# Mutating a nanobody against a CoA-binding domain

The target is a CoA-binding domain-containing protein from Bacillota, or possibly one domain of it. The site is mostly loops and adjoining helices, where hydrophobic residues lie among charged ones.

Target sequence: MTIKDALAEKVWAVIGATHKTDKFGYKIYKCLKEHGYEVYPVNPNVESIDGDTCYPSLSALPVVPSVVDFVVPEAAGLAAIDECKQLGIKMIWLQPGADKPAVLAKAQEVGLDYIQDCVLVQLP

Starting nanobody, 124 residues: QVQLQESGGGLVQAGESLRLSCAASGGTSSTYDMGWFRQAPGKEREFVASINLKGGSTYAMDFVKGRFTISRDNSKNTLYLQMNSLKPEDTAVYYCAAVVVYEDDDELSIELYWGQGTQVTVSS

Predicted complex (target, then binder):
Amino acid sequence: MTIKDALAEKVWAVIGATHKTDKFGYKIYKCLKEHGYEVYPVNPNVESIDGDTCYPSLSALPVVPSVVDFVVPEAAGLAAIDECKQLGIKMIWLQPGADKPAVLAKAQEVGLDYIQDCVLVQLP
Amino acid sequence: QVQLQESGGGLVQAGESLRLSCAASGGTSSTYDMGWFRQAPGKEREFVASINLKGGSTYAMDFVKGRFTISRDNSKNTLYLQMNSLKPEDTAVYYCAAVVVYEDDDELSIELYWGQGTQVTVSS
């Protein structure tokens, strides 16, 4: 799976999306939305982002996303990989800071395809 | 704090080559991605190519694929952009950028650092 393959997918979820406008998770969420993606924000500590419903988990989403974008520290990332496997997620996108060695090792172990890159760089 | 200094720009004729360099100092152990952007007169800054410093993978936009190659010299902490088969359309100020990510309050924060830019002019 390549960066082009992921960016061609319409339905995304952002784990670590937040209402705090100065945080990486907000910027990723807004970037994807502004580029026309169908984006579902996921954060158990956030109820809404700019008026959009934020979901507590991937399993709470109304659809199964094609790409799950990780913008969280290691512990939350490790837990989210288990959920991705349970839901049959095709591929994950690991933003800078979310691509810790333990997260990469776990993704490989469970057989998830992953990308290490930054959406803000890839989507002008 | 990351500091970036570009060099290697200049005036060349169409079809010729240039190699841009970006020397990075300070805060580099926390740097996740580095890349090149360019800005032509009257246009917005656009992404050219990036390299993930943790995994070593590279990405370049289609308009430069096959002509430009991004690379890094680990021993010198220097990023390069090899530009072959230059066209007048490649005329721009080229900027080096670095993505720094850190954790606070169990969330990720991002900062972008930019160099001063180096002028590349390609005459026909």
């Amino acid at each position: 799976m390549t960066i082009k393959d992921a960016l061609a997918e319409k339905v995304w979820a952002v784990i670590g999306a937040t209402h705090k406008t100065d945080k990486f998770g907000y910027k990723i969420y807004k970037c994807l939305k502004e580029h026309g993606y169908e984006v579902y924000p996921v954060n158990p500590n956030v109820e809404s982002i700019d008026g959009d419903t934020c979901y507590p988990s991937l399993s709470a989403l109304p659809v199964v996303p094609s790409v799950v974008d990780f913008v969280v520290p290691e512990a939350a990332g490790l837990a989210a990989i288990d959920e991705c496997k349970q839901l049959g997620i095709k591929m994950i996108w690991l933003q800078p800071g979310a691509d810790k060695p333990a997260v990469l090792a776990k993704a490989q172990e469970v057989g998830l395809d992953y990308i290490q890159d930054c959406v803000l760089v890839q989507l002008p | 704090q990351v500091q970036l200094q570009e060099s290697g720009g200049g005036l060349v004729q169409a079809g010729e080559s240039l190699r841009l360099s970006c020397a990075a100092s300070g805060g580099t152990s926390s740097t996740y991605d580095m890349g090149w952007f360019r800005q032509a007169p009257g246009k917005e800054r656009e992404f050219v190519a990036s390299i993930n410093l943790k995994g070593g993978s590279t990405y370049a936009m289609d308009f430069v694929k096959g002509r430009f190659t991004i690379s890094r010299d680990n021993s010198k902490n220097t990023l390069y952009l090899q530009m072959n088969s230059l066209k007048p359309e490649d005329t721009a100020v080229y900027y080096c950028a670095a993505v720094v990510v850190y954790e606070d309050d169990d969330e990720l924060s991002i900062e972008l650092y930019w160099g001063q830019g180096t002028q590349v002019t390609v005459s026909s």

All structures and changes in binding described here are computed, not measured. Numbering is sequential along each chain and follows no antibody scheme. Each trial mutates the best nanobody so far, called the template.

## Isoleucine in place of Leu108

Leu108, in CDR3, nestles among the target's Phe24, Val71, Val72, Pro73, Gly97 and Ala98, with a backbone hydrogen bond to Phe24. Is isoleucine a predicted improvement or a regression?

A regression. The variant has no reliable modelled pose, so its contacts cannot explain why.

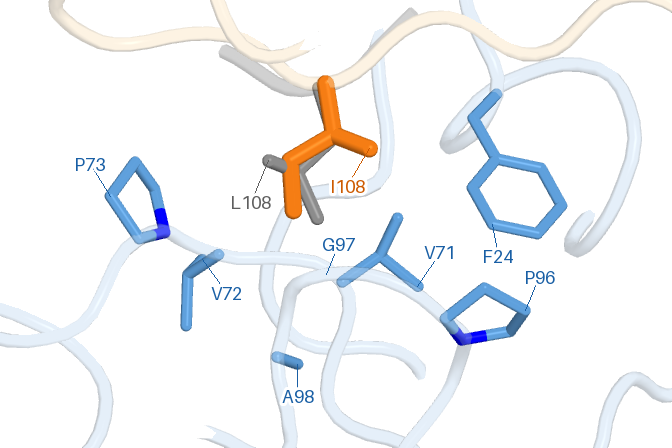
Isoleucine (orange) in place of Leu108 (gray), with target residues including Phe24, Val71 and Val72 in blue. Dashes in these pictures mark polar contacts in a single prediction; the description keeps to bonds found in a majority of the models.

## Leucine in place of Val101

Val101, also in CDR3, rests on the target's Phe24 and Pro96. Would leucine be expected to mature affinity?

No, it erodes predicted affinity. Its pose is uncertain, but the longer side chain may fit poorly.

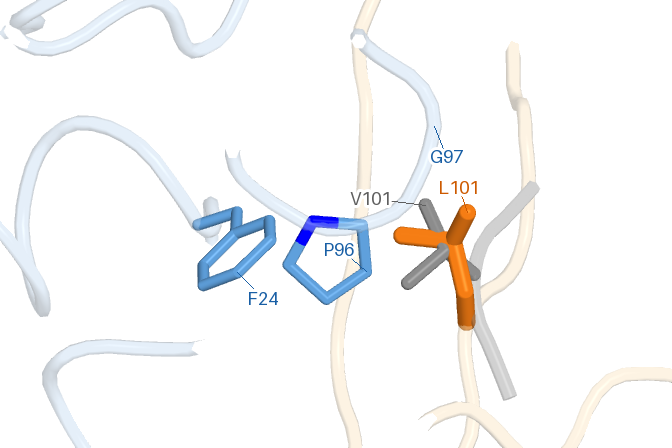
Leucine in place of Val101, beside the target's Phe24, Pro96 and Gly97.

## Alanine in place of Val101

Alanine shortens the side chain that meets the target's Phe24 and Pro96. Is this variant predicted to bind less well than the template?

No, about as well, and valine stays. No dependable pose emerges, though the result suggests that valine's full bulk is not essential.

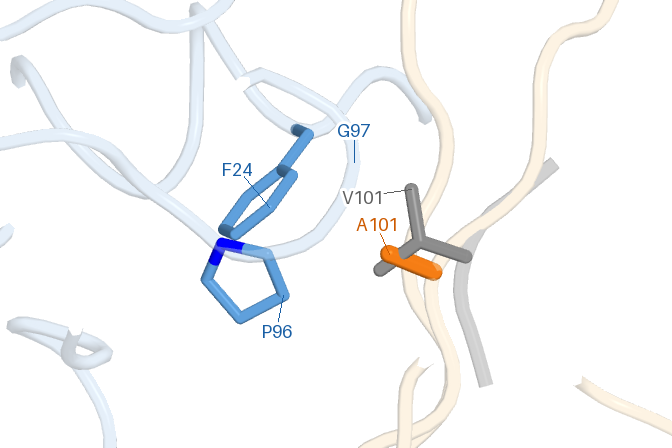
Alanine in place of Val101, beside the target's Phe24, Pro96 and Gly97.

## Serine in place of Asp33

Asp33, in CDR1, lies close to the target's Asp117. Is serine likely to strengthen binding?

Yes, the prediction improves, and Ser33 joins the template. Serine makes no steady target contact, so the gain probably comes from removing repulsion between two negative charges. Next door, the binder's Tyr32 gains a hydrogen bond to the target's Asp99 and loses contact with Gly97.

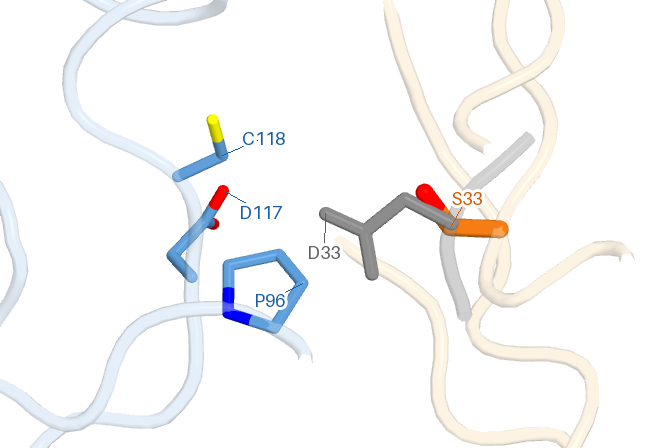
Serine in place of Asp33, near the target's Pro96, Asp117 and Cys118.

## Isoleucine in place of Leu108, with Ser33 present

Leu108 still occupies the target's pocket around Phe24, Val71 and Pro73. In this template, will isoleucine let the binder engage more strongly?

No, less strongly, by prediction. Isoleucine keeps the backbone hydrogen bond and most contacts but loses Pro73. The binder's Asp104 also loses its salt bridge to the target's Lys23, and its Ile110 leaves the target's Leu120. Branching nearer the backbone may unsettle the loop.

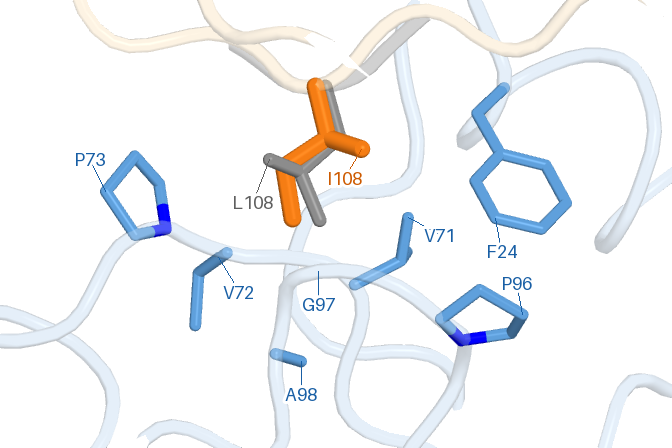
Isoleucine in place of Leu108, among the target's Phe24, Val71, Val72 and Pro73.

## Leucine in place of Val101, aspartate in place of Glu107, isoleucine in place of Leu108

Within CDR3, Val101 touches the target's Phe24, Pro96 and Gly97, Glu107 forms a salt bridge with the target's Lys20, and Leu108 fills the pocket. Is this combination affinity-enhancing, affinity-reducing or neutral?

Strongly affinity-reducing, as computed, with no reliable pose. Two of these mutations hurt individually, and the aspartate's share is unknown.

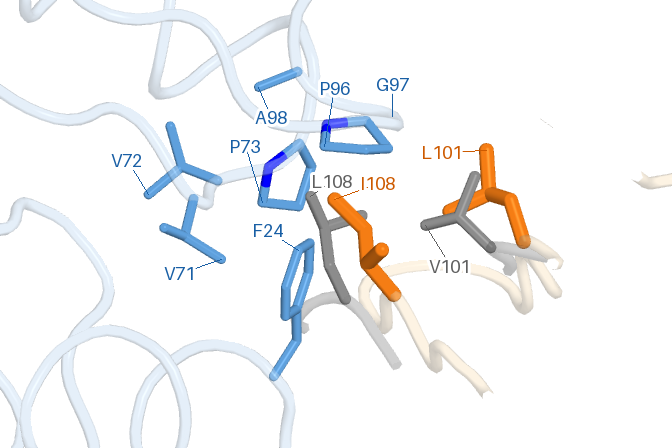
Isoleucine in place of Leu108 and leucine in place of Val101, near the target's Phe24, Val71 and Pro96.

## Methionine in place of Ile110

Ile110, in CDR3, lies against the target's Phe24 and Leu120. Is methionine an improvement or a regression in predicted binding?

Neither; it performs on par, and isoleucine stays. Methionine keeps both contacts, and a new backbone hydrogen bond to the target's Lys27 brings no evident benefit.

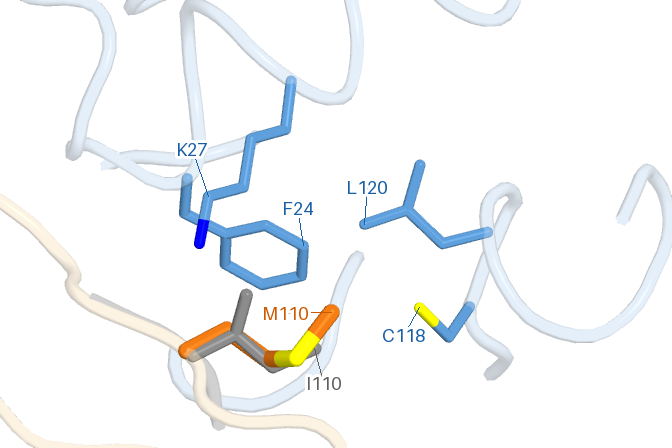
Methionine in place of Ile110, with the target's Phe24, Lys27 and Leu120.

## Tryptophan in place of Tyr32

Tyr32, in CDR1, contacts the target's Pro96 and Asp99, hydrogen bonding to the latter. Would tryptophan count as an affinity-maturing change?

Yes, predicted affinity rises, and Trp32 is carried forward. It preserves those interactions and also reaches the target's Gln116 and Asp117. The larger ring system probably helps by covering more surface.

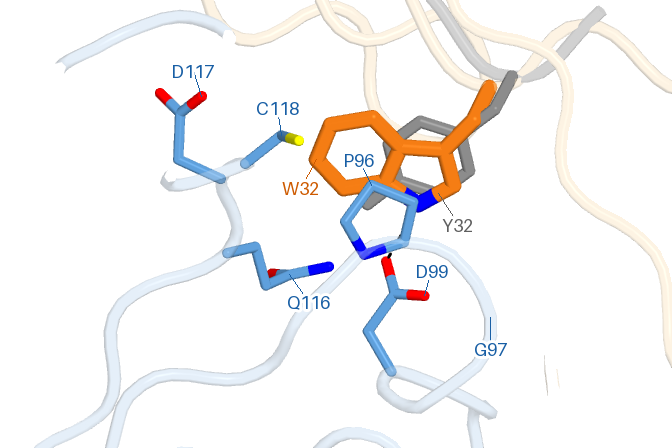
Tryptophan in place of Tyr32, with the target's Pro96, Asp99, Gln116 and Asp117.

## Leucine in place of Val101, tyrosine in place of Asp106, aspartate in place of Glu107

In CDR3, Val101 meets the target's Phe24, Pro96 and Gly97, while Asp106 grazes the target's Pro73. Glu107 lies against the target's Lys20 and Lys23, pairing its charge with Lys20. Is this variant predicted to bind less well?

Yes, far less well, and its pose is unresolved. Leucine at 101 is a suspect from its earlier showing, but the three effects cannot be separated.

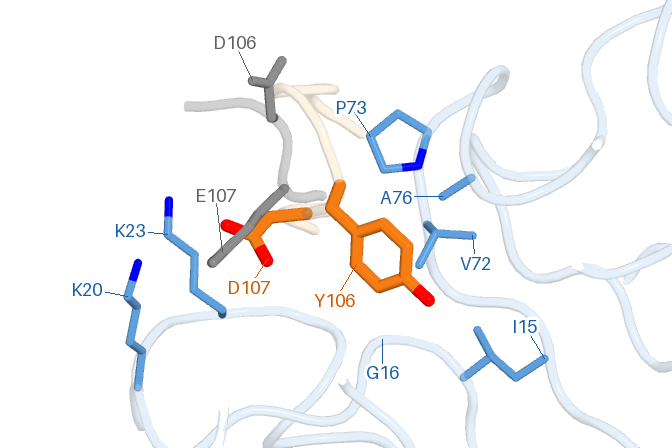
Tyrosine in place of Asp106 and aspartate in place of Glu107, laid onto the earlier design's pose near the target's Lys20, Lys23 and Pro73.

## Valine in place of Ile110

Ile110 still touches the target's Phe24 and Leu120. Is valine, one carbon smaller, likely to strengthen binding?

Yes, according to the prediction, and Val110 enters the template. It keeps Phe24 and gives up Leu120, so the contacts do not explain the gain.

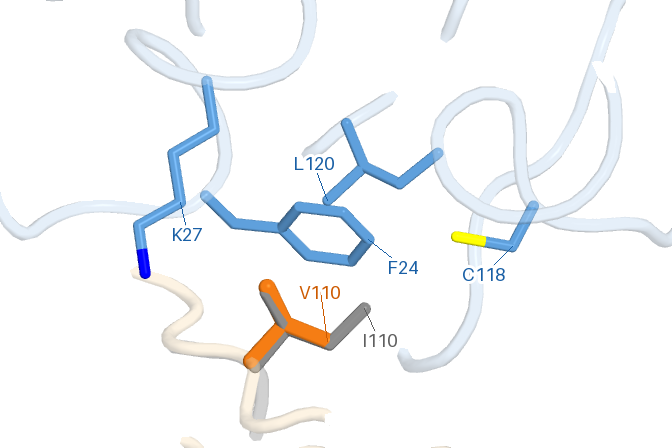
Valine in place of Ile110, with the target's Phe24, Lys27 and Leu120.

## Lysine in place of Trp32, isoleucine in place of Val99, phenylalanine in place of Leu108

Trp32 covers the target's Pro96, Asp99, Gln116 and Asp117. In CDR3, Val99 touches the same proline and Leu108 sits in the pocket. Will these mutations let the binder engage more strongly?

No, far less strongly in the prediction, with no trustworthy pose. Lysine may forfeit the ring's broad contact and phenylalanine may crowd the pocket, but no mutation is tested alone.

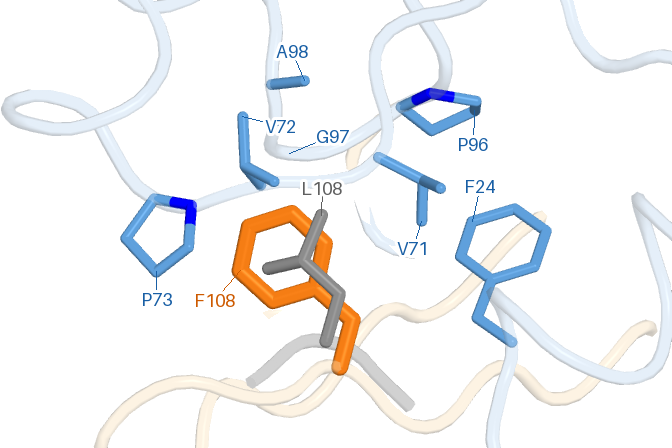
Phenylalanine in place of Leu108, among the target's Phe24, Val71, Val72 and Pro73.

## Leucine in place of Asn52, serine in place of Glu103, threonine in place of Asp106

Asn52, in CDR2, only brushes the target's Asp99. In CDR3, Glu103 rests on the target's Pro73 and forms a salt bridge with its Lys100, while Asp106 skims that proline. Is this set affinity-enhancing, affinity-reducing or neutral?

Affinity-enhancing, as modelled, and all three are kept. Leu52 lies against the target's Gln116, Ser103 has no steady contact, and Thr106 still only skims the proline. The binder's Asp104 switches its salt bridge from the target's Lys23 to Lys100 and meets Gly97. Meanwhile Val101 and Glu107 lose their packing against the target's Phe24 and Lys20, respectively. The new leucine contact or the rearranged loop may help, but no single mutation can be credited.

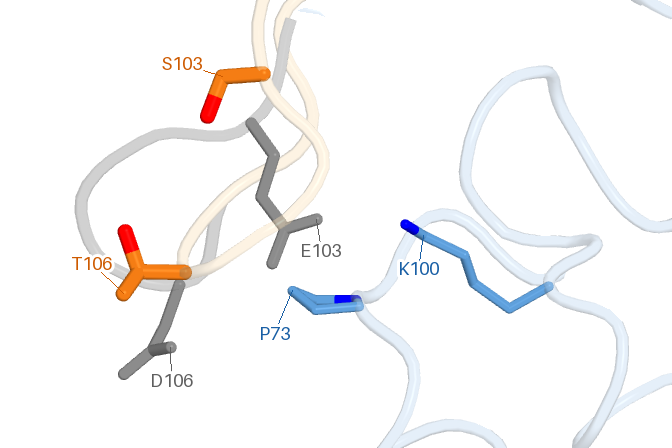
Serine in place of Glu103 and threonine in place of Asp106, near the target's Pro73 and Lys100.

## Glutamate in place of Asp104

Asp104 now touches the target's Gly97 and pairs with its Lys100. Is glutamate, with the same charge, a predicted improvement or a regression?

A regression. Glutamate holds no steady contact, suggesting that this salt bridge needs the shorter side chain. Renewed contacts from the binder's Glu107 and Leu108 to the target's Lys20 and Pro73 do not compensate.

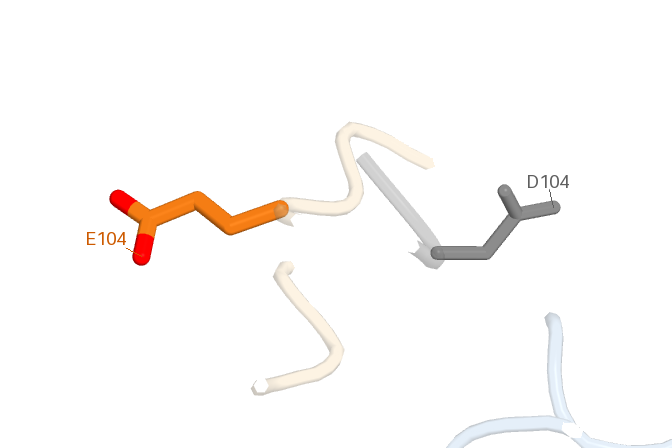
Glutamate in place of Asp104, with the old binder laid onto the new pose and no target residue near enough to draw.

## Leucine in place of Val101, with Ser103 and Thr106 present

Val101 now rests on the target's Pro96 and Gly97. Would leucine mature affinity in this altered loop?

No, predicted affinity falls sharply. Leucine touches the same two residues, so the contacts offer no explanation. Since alanine was tolerated in the starting design, limited room is a plausible reason.

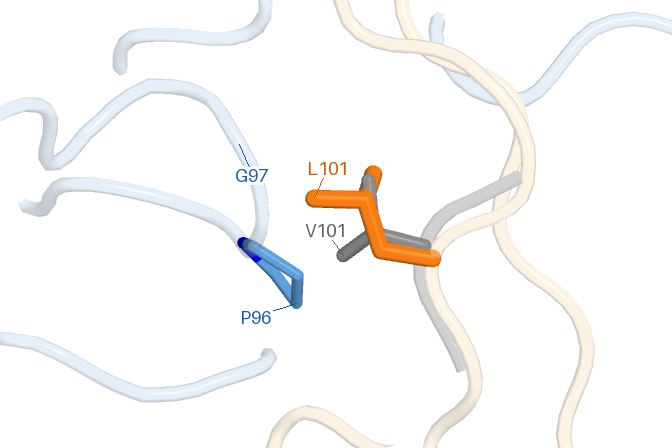
Leucine in place of Val101, beside the target's Pro96 and Gly97.

## Tyrosine in place of Leu108

Leu108 contacts the target's Phe24, Val71, Val72, Gly97 and Ala98. Is the tyrosine variant expected to bind less well than the template?

Yes, much less well. Tyrosine loses Val72 and Ala98, and the binder's Asp104 parts from the target's Gly97 and Lys100. A bulky ring with a polar tip probably seats badly in this hydrophobic pocket.

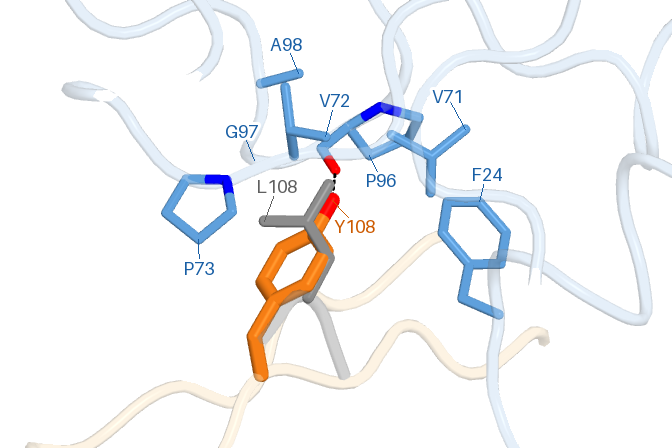
Tyrosine in place of Leu108, among the target's Phe24, Val71, Val72 and Ala98.

## Arginine in place of Glu107

Glu107 lies against the target's Lys23. Is arginine likely to strengthen binding?

No, it is predicted to weaken it greatly. Arginine only grazes the target's Pro73. The binder's Val101 and Asp104 lose their packing against the target's Gly97, and Asp104 no longer packs against its Lys100. A positive charge near the target's lysines may push the loop out of position.

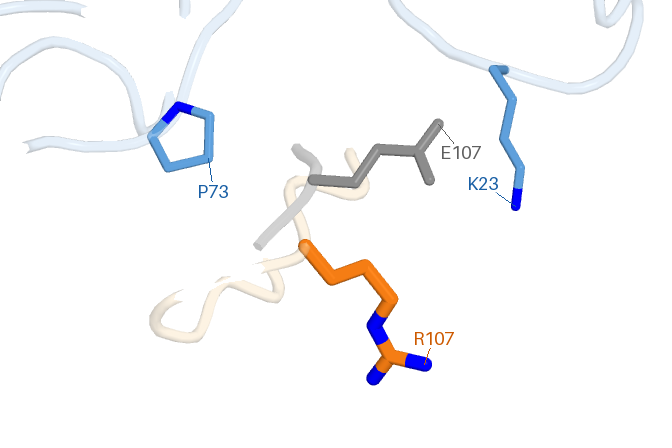
Arginine in place of Glu107, near the target's Lys23 and Pro73.

## The resulting design and what the target wants

The best design carries Trp32, Ser33, Leu52, Ser103, Thr106 and Val110. It is predicted to bind far better than the start, and its interface is modelled with confidence.

Final sequence: QVQLQESGGGLVQAGESLRLSCAASGGTSSTWSMGWFRQAPGKEREFVASILLKGGSTYAMDFVKGRFTISRDNSKNTLYLQMNSLKPEDTAVYYCAAVVVYSDDTELSVELYWGQGTQVTVSS

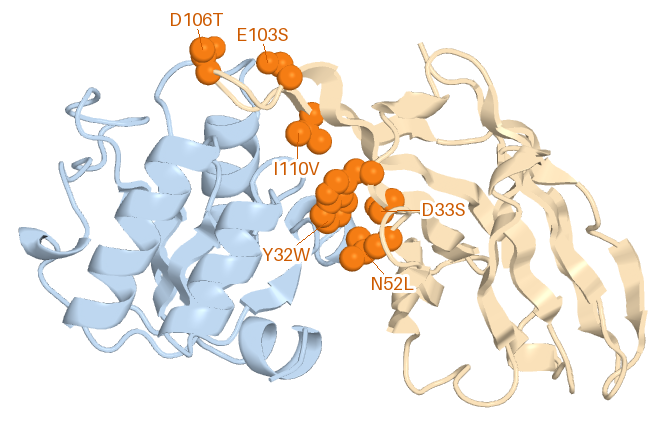
The whole final complex, with the target pale blue, the binder pale orange and the side chains that differ from the start as orange spheres.

The predictions favor a CDR3 with closely fitted aliphatic side chains: leucine at 108 in the pocket by the target's Phe24 and Val71, a small residue at 101 over its Pro96, and valine at 110. They also favor aspartate at 104, facing the target's Lys100, and glutamate over arginine at 107. In CDR1, they prefer tryptophan at 32 and uncharged serine at 33, near the target's Asp117. Leu52, Ser103 and Thr106 are supported only as a group.

The framework contributes too, though no trial probes it. Its Phe37 and Phe47 cover the target's Val121, its Tyr59 meets the target's Ile3 and Gln122, and its Asp62 pairs with the target's Lys4.

The predictions argue against like charges facing each other, longer side chains at 101 or 104, and isoleucine or tyrosine at 108.